# A minibinder on the helical face of an S23 ribosomal protein

The binder covers a largely helical surface of the S23 ribosomal protein from Candidatus Magasanikbacteria, where nonpolar side chains lie among charged and polar ones. It is a minibinder of 64 residues folded into four helices.

Target sequence: MISENNPLYVKADKLANSIYEIIQCFPKYELYGLTSQLRRSALSVVLNIVEGFARQSKNEFRRFLIIAFGSLEETRYLINFSKKQNYLNELKFKETVLLINELAKIIWSIVNKK

Starting binder sequence: MKTLYEWFKEFKKEVYGEEVSEEQTTNMDDELFEGFGKFLKENEKELTPLQKKFLKLLKKFFGI

In silico complex, binder last:
Amino acid sequence: MISENNPLYVKADKLANSIYEIIQCFPKYELYGLTSQLRRSALSVVLNIVEGFARQSKNEFRRFLIIAFGSLEETRYLINFSKKQNYLNELKFKETVLLINELAKIIWSIVNKK
Amino acid sequence: MKTLYEWFKEFKKEVYGEEVSEEQTTNMDDELFEGFGKFLKENEKELTPLQKKFLKLLKKFFGI
């Protein structure tokens, strides 16, 4: 399925936009640190999902979703770390983690399906 | 029709004169994402609808 309405794509795009908003509030000294790392990891999730949808084989699709999952867990780590630095409030943190959890569940389901 | 992976290989070849491994395309760094976004923008007419959506995200993040 190569549709912008696909739930996996929609949630990944929503996460990326949430990360965009979050990093706008980060201190300037994080510009090449956490800001850059979060931007990269969030875009990597979307990139690898889109690439996976472009692949013809089930095995290649799964391979790119496994890569996206790694980037998603990196995003989770960085968001938790950013929360510990007080860079985002509790509400935004919980909403973002919920999106991450939903994505992880979808990816896990697809990757482990035979 | 080109995948984002194939577009990235073209970007690296045309802009940097480099051949890239698949691992390099799947672990793109922040600076490469910005350059890739500019390259995709130059080729926007040839992008699939989903690739155009990804370009829109890159434009937002990097002010392209």

Every structure and every effect on binding described here is computed, not measured. Each design makes one replacement in the binder and is compared with the running best, which at first is the starting sequence.

## Around the target's Arg39

Problem: Is predicted binding up, down or flat after Phe62Tyr?

Solution: Flat. Phe62, in binder helix 4, rests against target Arg39 and Leu43, and tyrosine does the same. The ring is preserved, and the added hydroxyl seems to make little difference. The running best is unchanged.

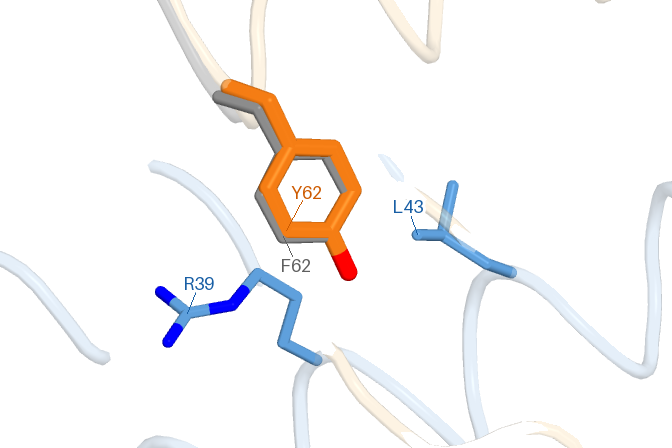
Phe62Tyr beside target Arg39 and Leu43, with the old side chain gray, the new one orange and target residues blue. Here and below, any dashes link polar atoms that lie close in one sampled model; a bond that most other predictions lack is treated as absent in the text.

Problem: Is it correct to say that Asp30Glu is predicted to outperform the running best?

Solution: No, it is predicted to underperform badly. Asp30, in binder helix 3, touches and hydrogen-bonds to target Ser36 and forms a salt bridge with Arg39. Glutamate keeps all this and also leans on Arg39, so the contacts do not explain the drop.

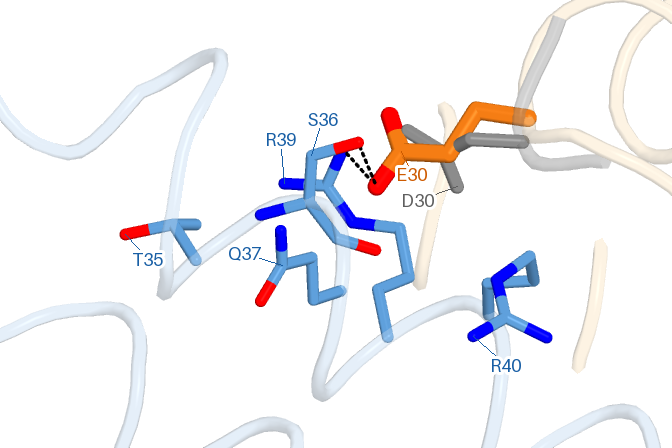
Asp30Glu with target Ser36, Arg39 and Arg40.

Problem: Would Phe61Arg be expected to bind less well than the running best?

Solution: Yes, far less well in the model. From helix 4, Phe61 lies against target Ala16, Tyr20, Ile23, Arg39 and Leu43. With arginine, the binder cannot be placed reliably. A positive charge probably suits neither this mostly nonpolar pocket nor the neighbouring Arg39.

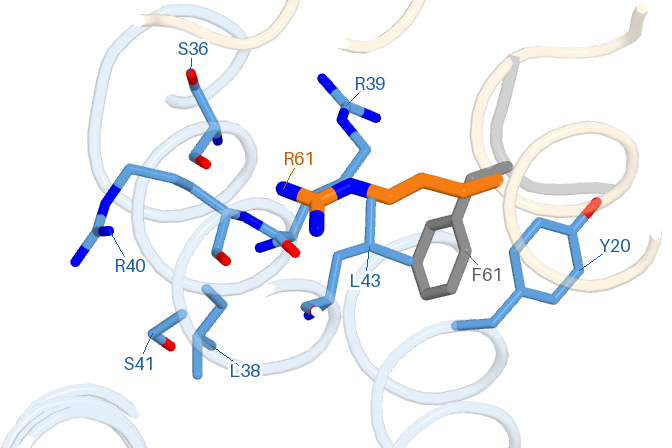
Phe61Arg laid onto the earlier pose, near target Tyr20, Arg39 and Leu43.

Problem: With Asp30Tyr, would the modelled binder hold the target more firmly?

Solution: No, less firmly by prediction. Tyrosine gives up aspartate's links to target Ser36 and Arg39, instead touching Arg40 and Ser44 and hydrogen-bonding to the latter. Binder Tyr5 also gains contact with target Leu47. The bulky ring may fit only through a less favourable arrangement.

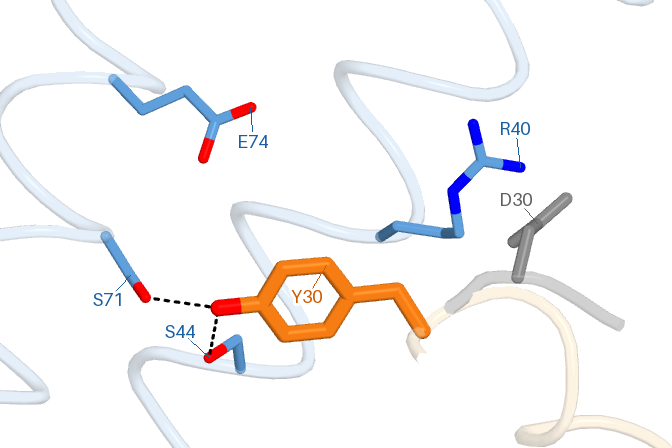
Asp30Tyr near target Arg40 and Ser44, with the old binder laid onto the new pose.

## Binder helices 1, 4 and 3

Problem: Does predicted binding get worse or better with Val15Asp?

Solution: Much worse, most likely. Val15, in helix 1, has no lasting contact with the target, yet aspartate leaves the complex without a dependable pose. The cause may lie within the binder, since aspartate is a poor helix former and cannot replace nonpolar packing.

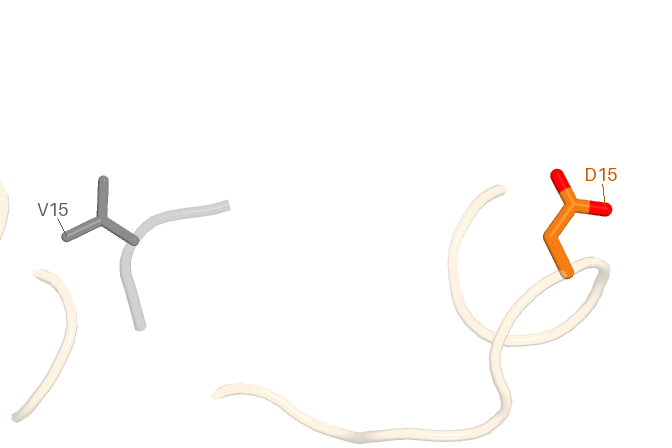
Val15Asp laid onto the earlier pose, with no target residue close enough to be drawn.

Problem: After Lys53Met, is computed binding up, down or flat?

Solution: Flat. Lys53, in helix 4, lies along target Glu4 and Tyr9, as does methionine. A long, flexible chain apparently serves here with or without a charge. The running best keeps its lysine.

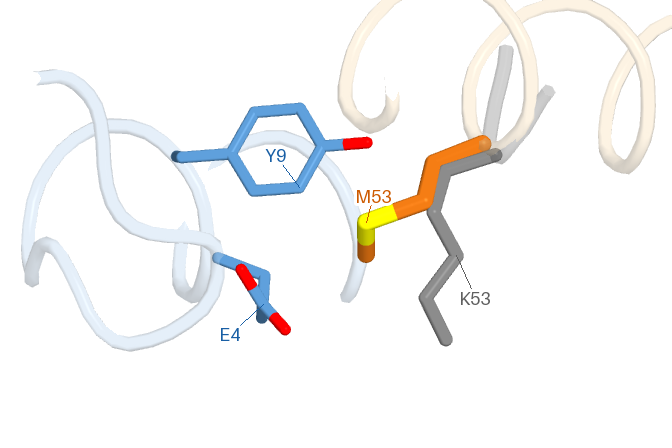
Lys53Met beside target Glu4 and Tyr9.

Problem: Does Asp30Pro outperform the running best in predicted binding?

Solution: No, the prediction is on par. Proline trades the bonds to target Ser36 and Arg39 for contact with Arg40. Binder Thr3 and Tyr5 gain packing against target Glu51 and Leu47 respectively, while binder Phe61 loses target Ile23. The salt bridge therefore looks dispensable if the side chain is compact. Asp30 stays.

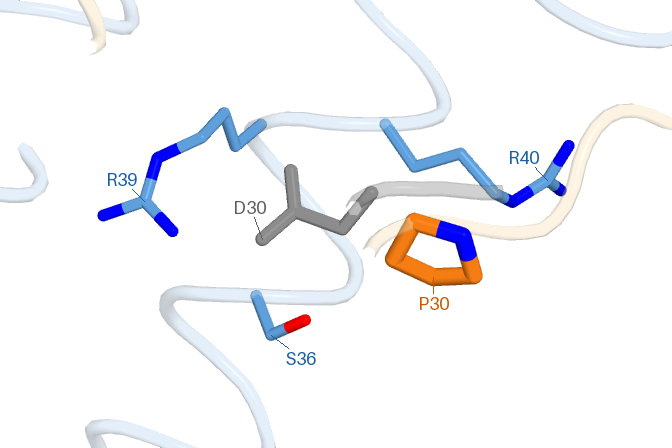
Asp30Pro with target Ser36, Arg39 and Arg40.

Problem: Would Asp30Trp bind less well than the running best in the model?

Solution: Yes, a large loss is predicted. Tryptophan only grazes target Ser36, Arg39 and Arg40, with neither of aspartate's polar bonds, and binder Phe61 loses target Ile23. Given that proline is tolerated, bulk is a likelier cause than the missing charge.

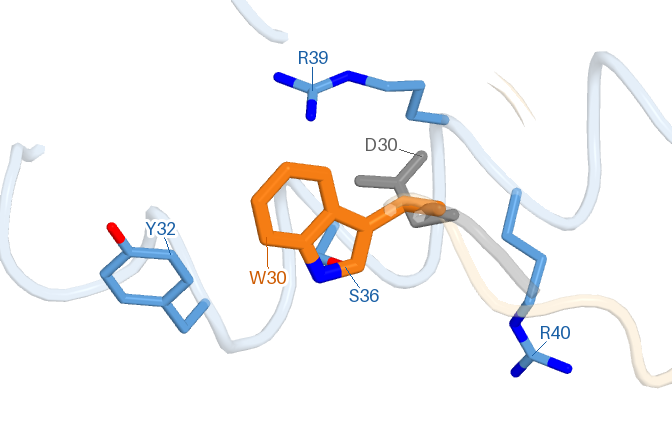
Asp30Trp among target Tyr32, Ser36, Arg39 and Arg40.

## The target's Leu47 and its neighbours

Problem: Would Met28Leu give the binder a firmer predicted hold?

Solution: Yes, the computed hold is firmer. Met28, in the loop between binder helices 2 and 3, only brushes target Arg40 and Leu47. Leucine settles against Leu47, plausibly because its branched, less flexible side chain fits that nonpolar surface more snugly. This design becomes the running best, and Leu28 is carried forward.

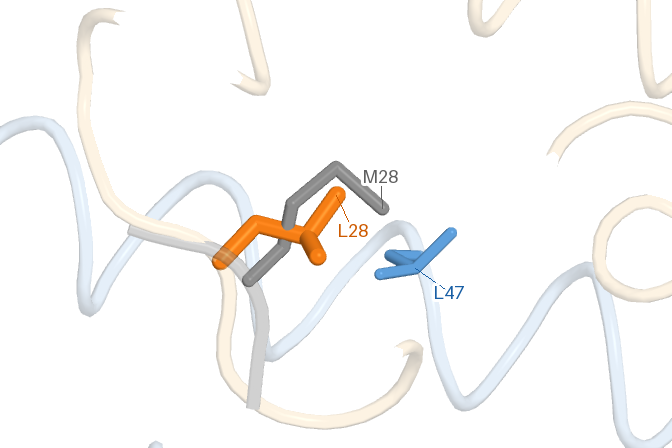
Met28Leu beside target Leu47.

Problem: Is binding expected to get worse or better with Phe33Gln?

Solution: Far worse, by prediction. Phe33, in helix 3, spans target Arg40, Leu43 and Leu47. With glutamine, no trustworthy pose emerges. A polar amide is probably a poor substitute for a broad ring over two leucines.

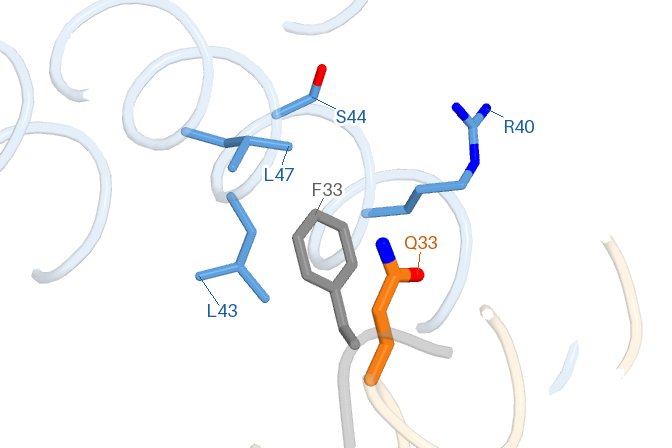
Phe33Gln laid onto the earlier pose, near target Arg40, Leu43 and Leu47.

Problem: Up, down or flat: modelled binding after Phe54Gln?

Solution: Sharply down. Phe54, in helix 4, covers target Val46 and Leu47, whereas glutamine touches Leu47 and Val50. Binder Thr3 and Leu4 lose their hydrogen bonds to target Glu51, and Leu4 leaves target Val50. Binder Tyr5 gains packing on Glu51 and binder Lys53 a salt bridge to target Glu4, but these apparently cannot make up for losing the ring.

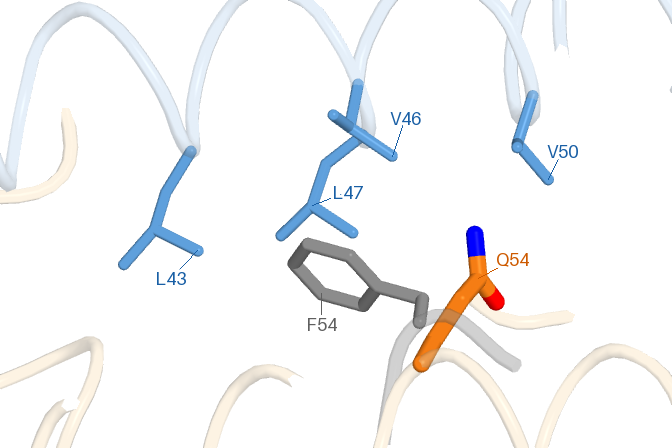
Phe54Gln facing target Val46, Leu47 and Val50.

Problem: Is it correct that Phe54Val is predicted to outperform the running best?

Solution: No, it falls far short in the prediction. Valine keeps target Leu47 but misses Val46. Binder Tyr5 gains packing on target Glu51, while binder Glu22, Leu28 and Asp30 lose theirs on target Phe64, Leu47 and Ser36 respectively. Nonpolar character alone seems insufficient without phenylalanine's reach.

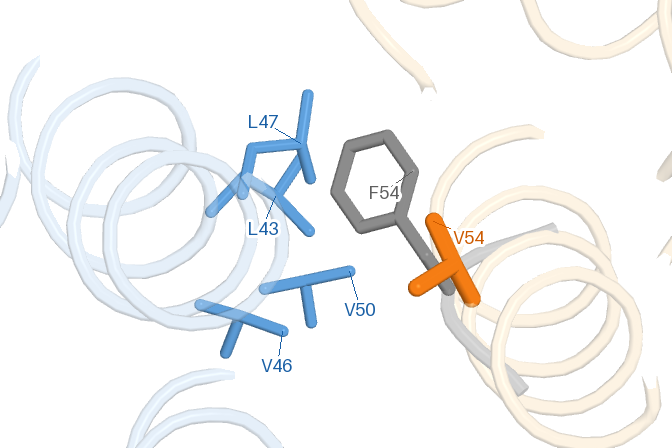
Phe54Val facing target Leu43, Val46 and Leu47.

Problem: Would Leu28Gln be predicted to bind less well than the running best?

Solution: Yes, much less well in the model. The loop loses leucine's contact with target Leu47, and glutamine just skims Arg40. Together with the methionine comparison, this suggests that the position needs both nonpolar character and a fitting shape.

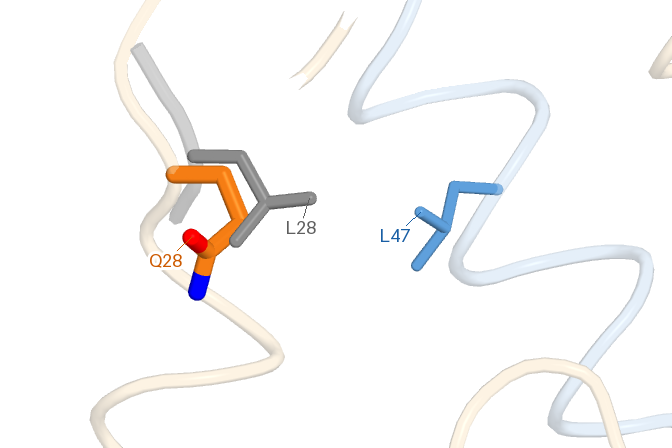
Leu28Gln beside target Leu47.

## The rim and centre of the interface

Problem: With Leu50Trp, would the binder be expected to hold on more firmly?

Solution: No, its predicted hold is far weaker. Leu50, in helix 4, nestles among target Glu4, Tyr9, Val50 and Phe53. With tryptophan, the binder's placement becomes uncertain. The double ring is probably too large for this recess.

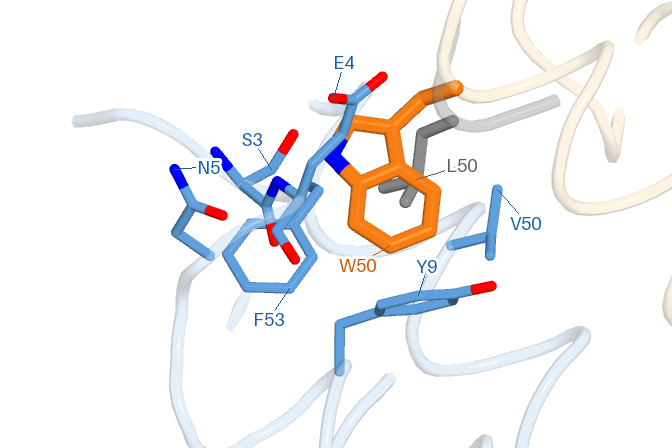
Leu50Trp laid onto the earlier pose, near target Glu4, Tyr9, Val50 and Phe53.

Problem: Now that the binder carries Leu28, does Asp30Glu make predicted binding worse or better?

Solution: Much worse, most likely. Aspartate touches target Ser36 and Arg39 and makes a polar bond to each, but the glutamate variant yields no reliable pose. Glutamate has the same charge and fares badly in both backgrounds, which points to its extra length.

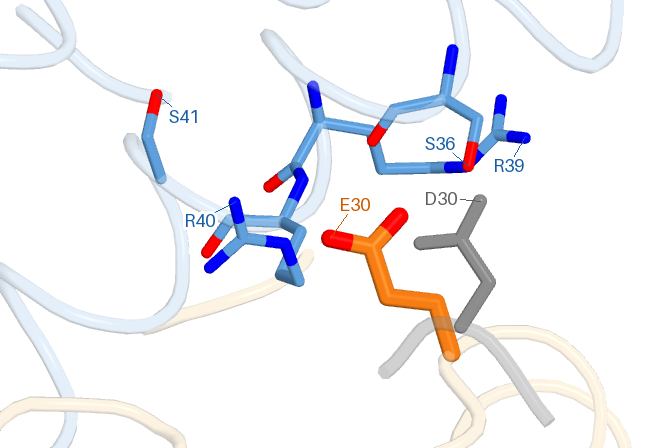
Asp30Glu laid onto the earlier pose, near target Ser36, Arg39 and Arg40.

Problem: Is computed binding up, down or flat after Phe54Ile?

Solution: Down, by a wide margin. Isoleucine retains target Leu47 but loses Val46. Binder Tyr5 gains packing on target Glu51, but binder Thr3 loses its hydrogen bond there, and binder Glu22 and Leu28 part from target Phe64 and Leu47 respectively. Glutamine, valine and isoleucine all miss Val46 and disturb distant contacts, so the ring may help seat the whole binder.

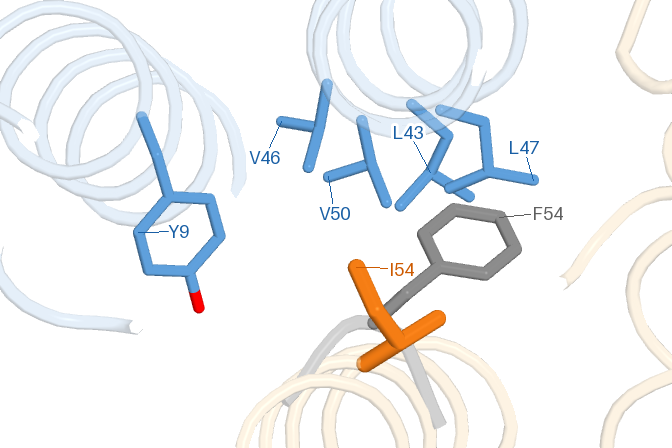
Phe54Ile facing target Val46, Leu47 and Val50.

Problem: Is Phe33Lys predicted to outperform the running best?

Solution: No, it underperforms heavily in the model. The ring over target Arg40, Leu43 and Leu47 is gone, and the complex has no dependable pose. As with glutamine, lost nonpolar coverage is the likely cause, and lysine's charge beside Arg40 may add to it.

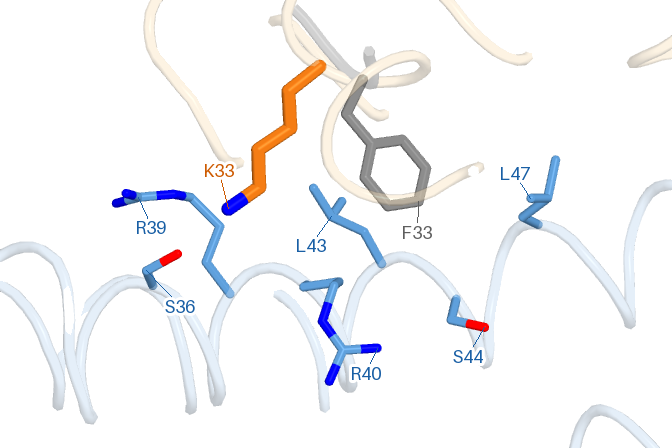
Phe33Lys laid onto the earlier pose, near target Arg40, Leu43 and Leu47.

Problem: Would Leu50Ser be expected to bind less well than the running best?

Solution: Yes, less well by prediction. Where leucine sits against target Glu4, Tyr9, Val50 and Phe53, serine makes only glancing contact with Ile2, Tyr9 and Val50. Binder Lys53 also loses target Glu4. Serine seems to underfill the recess that tryptophan probably crowds.

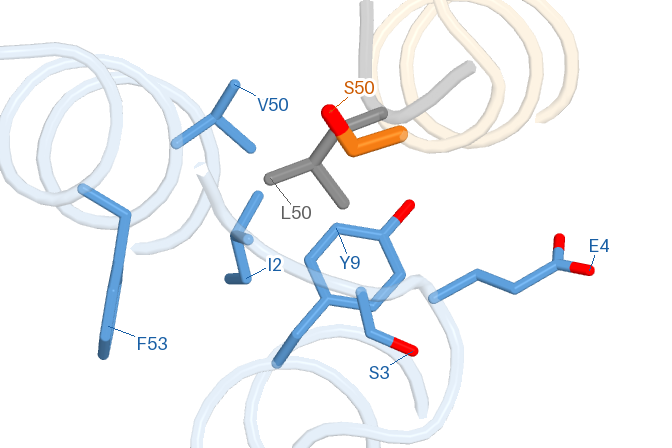
Leu50Ser among target Ile2, Tyr9, Val50 and Phe53.

Problem: Would Thr25Phe give a firmer hold in the model?

Solution: Yes, a firmer hold is predicted. Thr25, in helix 2, hardly reaches target Leu47, whereas phenylalanine lies against Leu47, Glu51 and Phe64. Binder Thr26 gains contact with target Asn48, although binder Leu4 loses target Leu47. The ring appears to cover surface that threonine leaves open. This design becomes the running best.

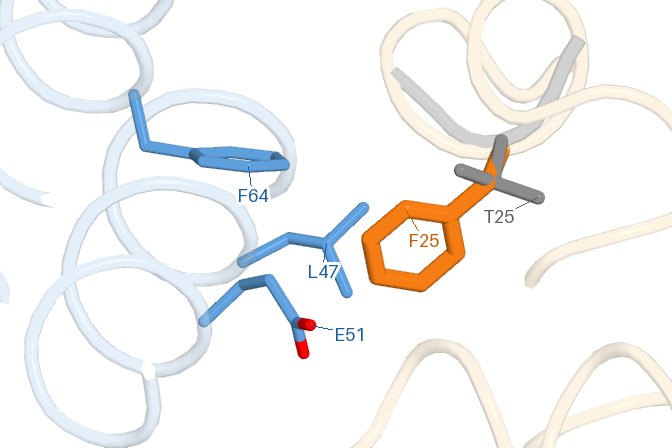
Thr25Phe beside target Leu47, Glu51 and Phe64.

## The whole interface

The best design overall is Met28Leu + Thr25Phe. Its predicted binding is far better than that of the starting binder, and its interface is modelled with confidence.

Final binder sequence: MKTLYEWFKEFKKEVYGEEVSEEQFTNLDDELFEGFGKFLKENEKELTPLQKKFLKLLKKFFGI

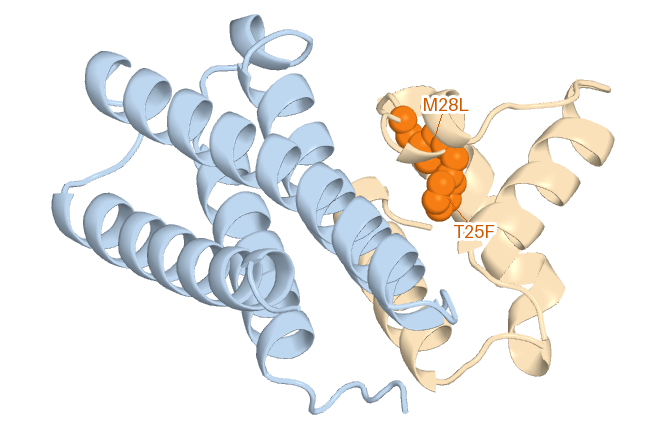
The final complex, with the target pale blue, the binder pale orange and the Met28Leu + Thr25Phe side chains as orange spheres.

The predictions favor close nonpolar coverage of the target's Leu43, Val46, Leu47 and Val50. The binder supplies it with phenylalanines at 33 and 54, a leucine at 28 against target Leu47, and a phenylalanine at 25 reaching from Leu47 to target Phe64. Binder Phe61 fills the pocket by target Tyr20, and a medium-sized nonpolar residue, leucine, suits binder position 50.

Polar contacts surround this core. Binder Thr3, Leu4 and Tyr5 bond to target Glu51, binder Glu22 to target Arg55 and Arg63, and binder Lys60 to target Asn17, though none of these binder positions is varied here. The predictions favor a compact residue, aspartate or proline, at binder position 30, and tolerate methionine at 53 and tyrosine at 62.

They disfavor polar or charged replacements at binder positions 28, 33, 54 and 61, smaller aliphatic side chains at 54, longer or bulkier ones at 30, and either tryptophan or serine at 50. They also disfavor aspartate at 15, even though that position makes no lasting contact with the target.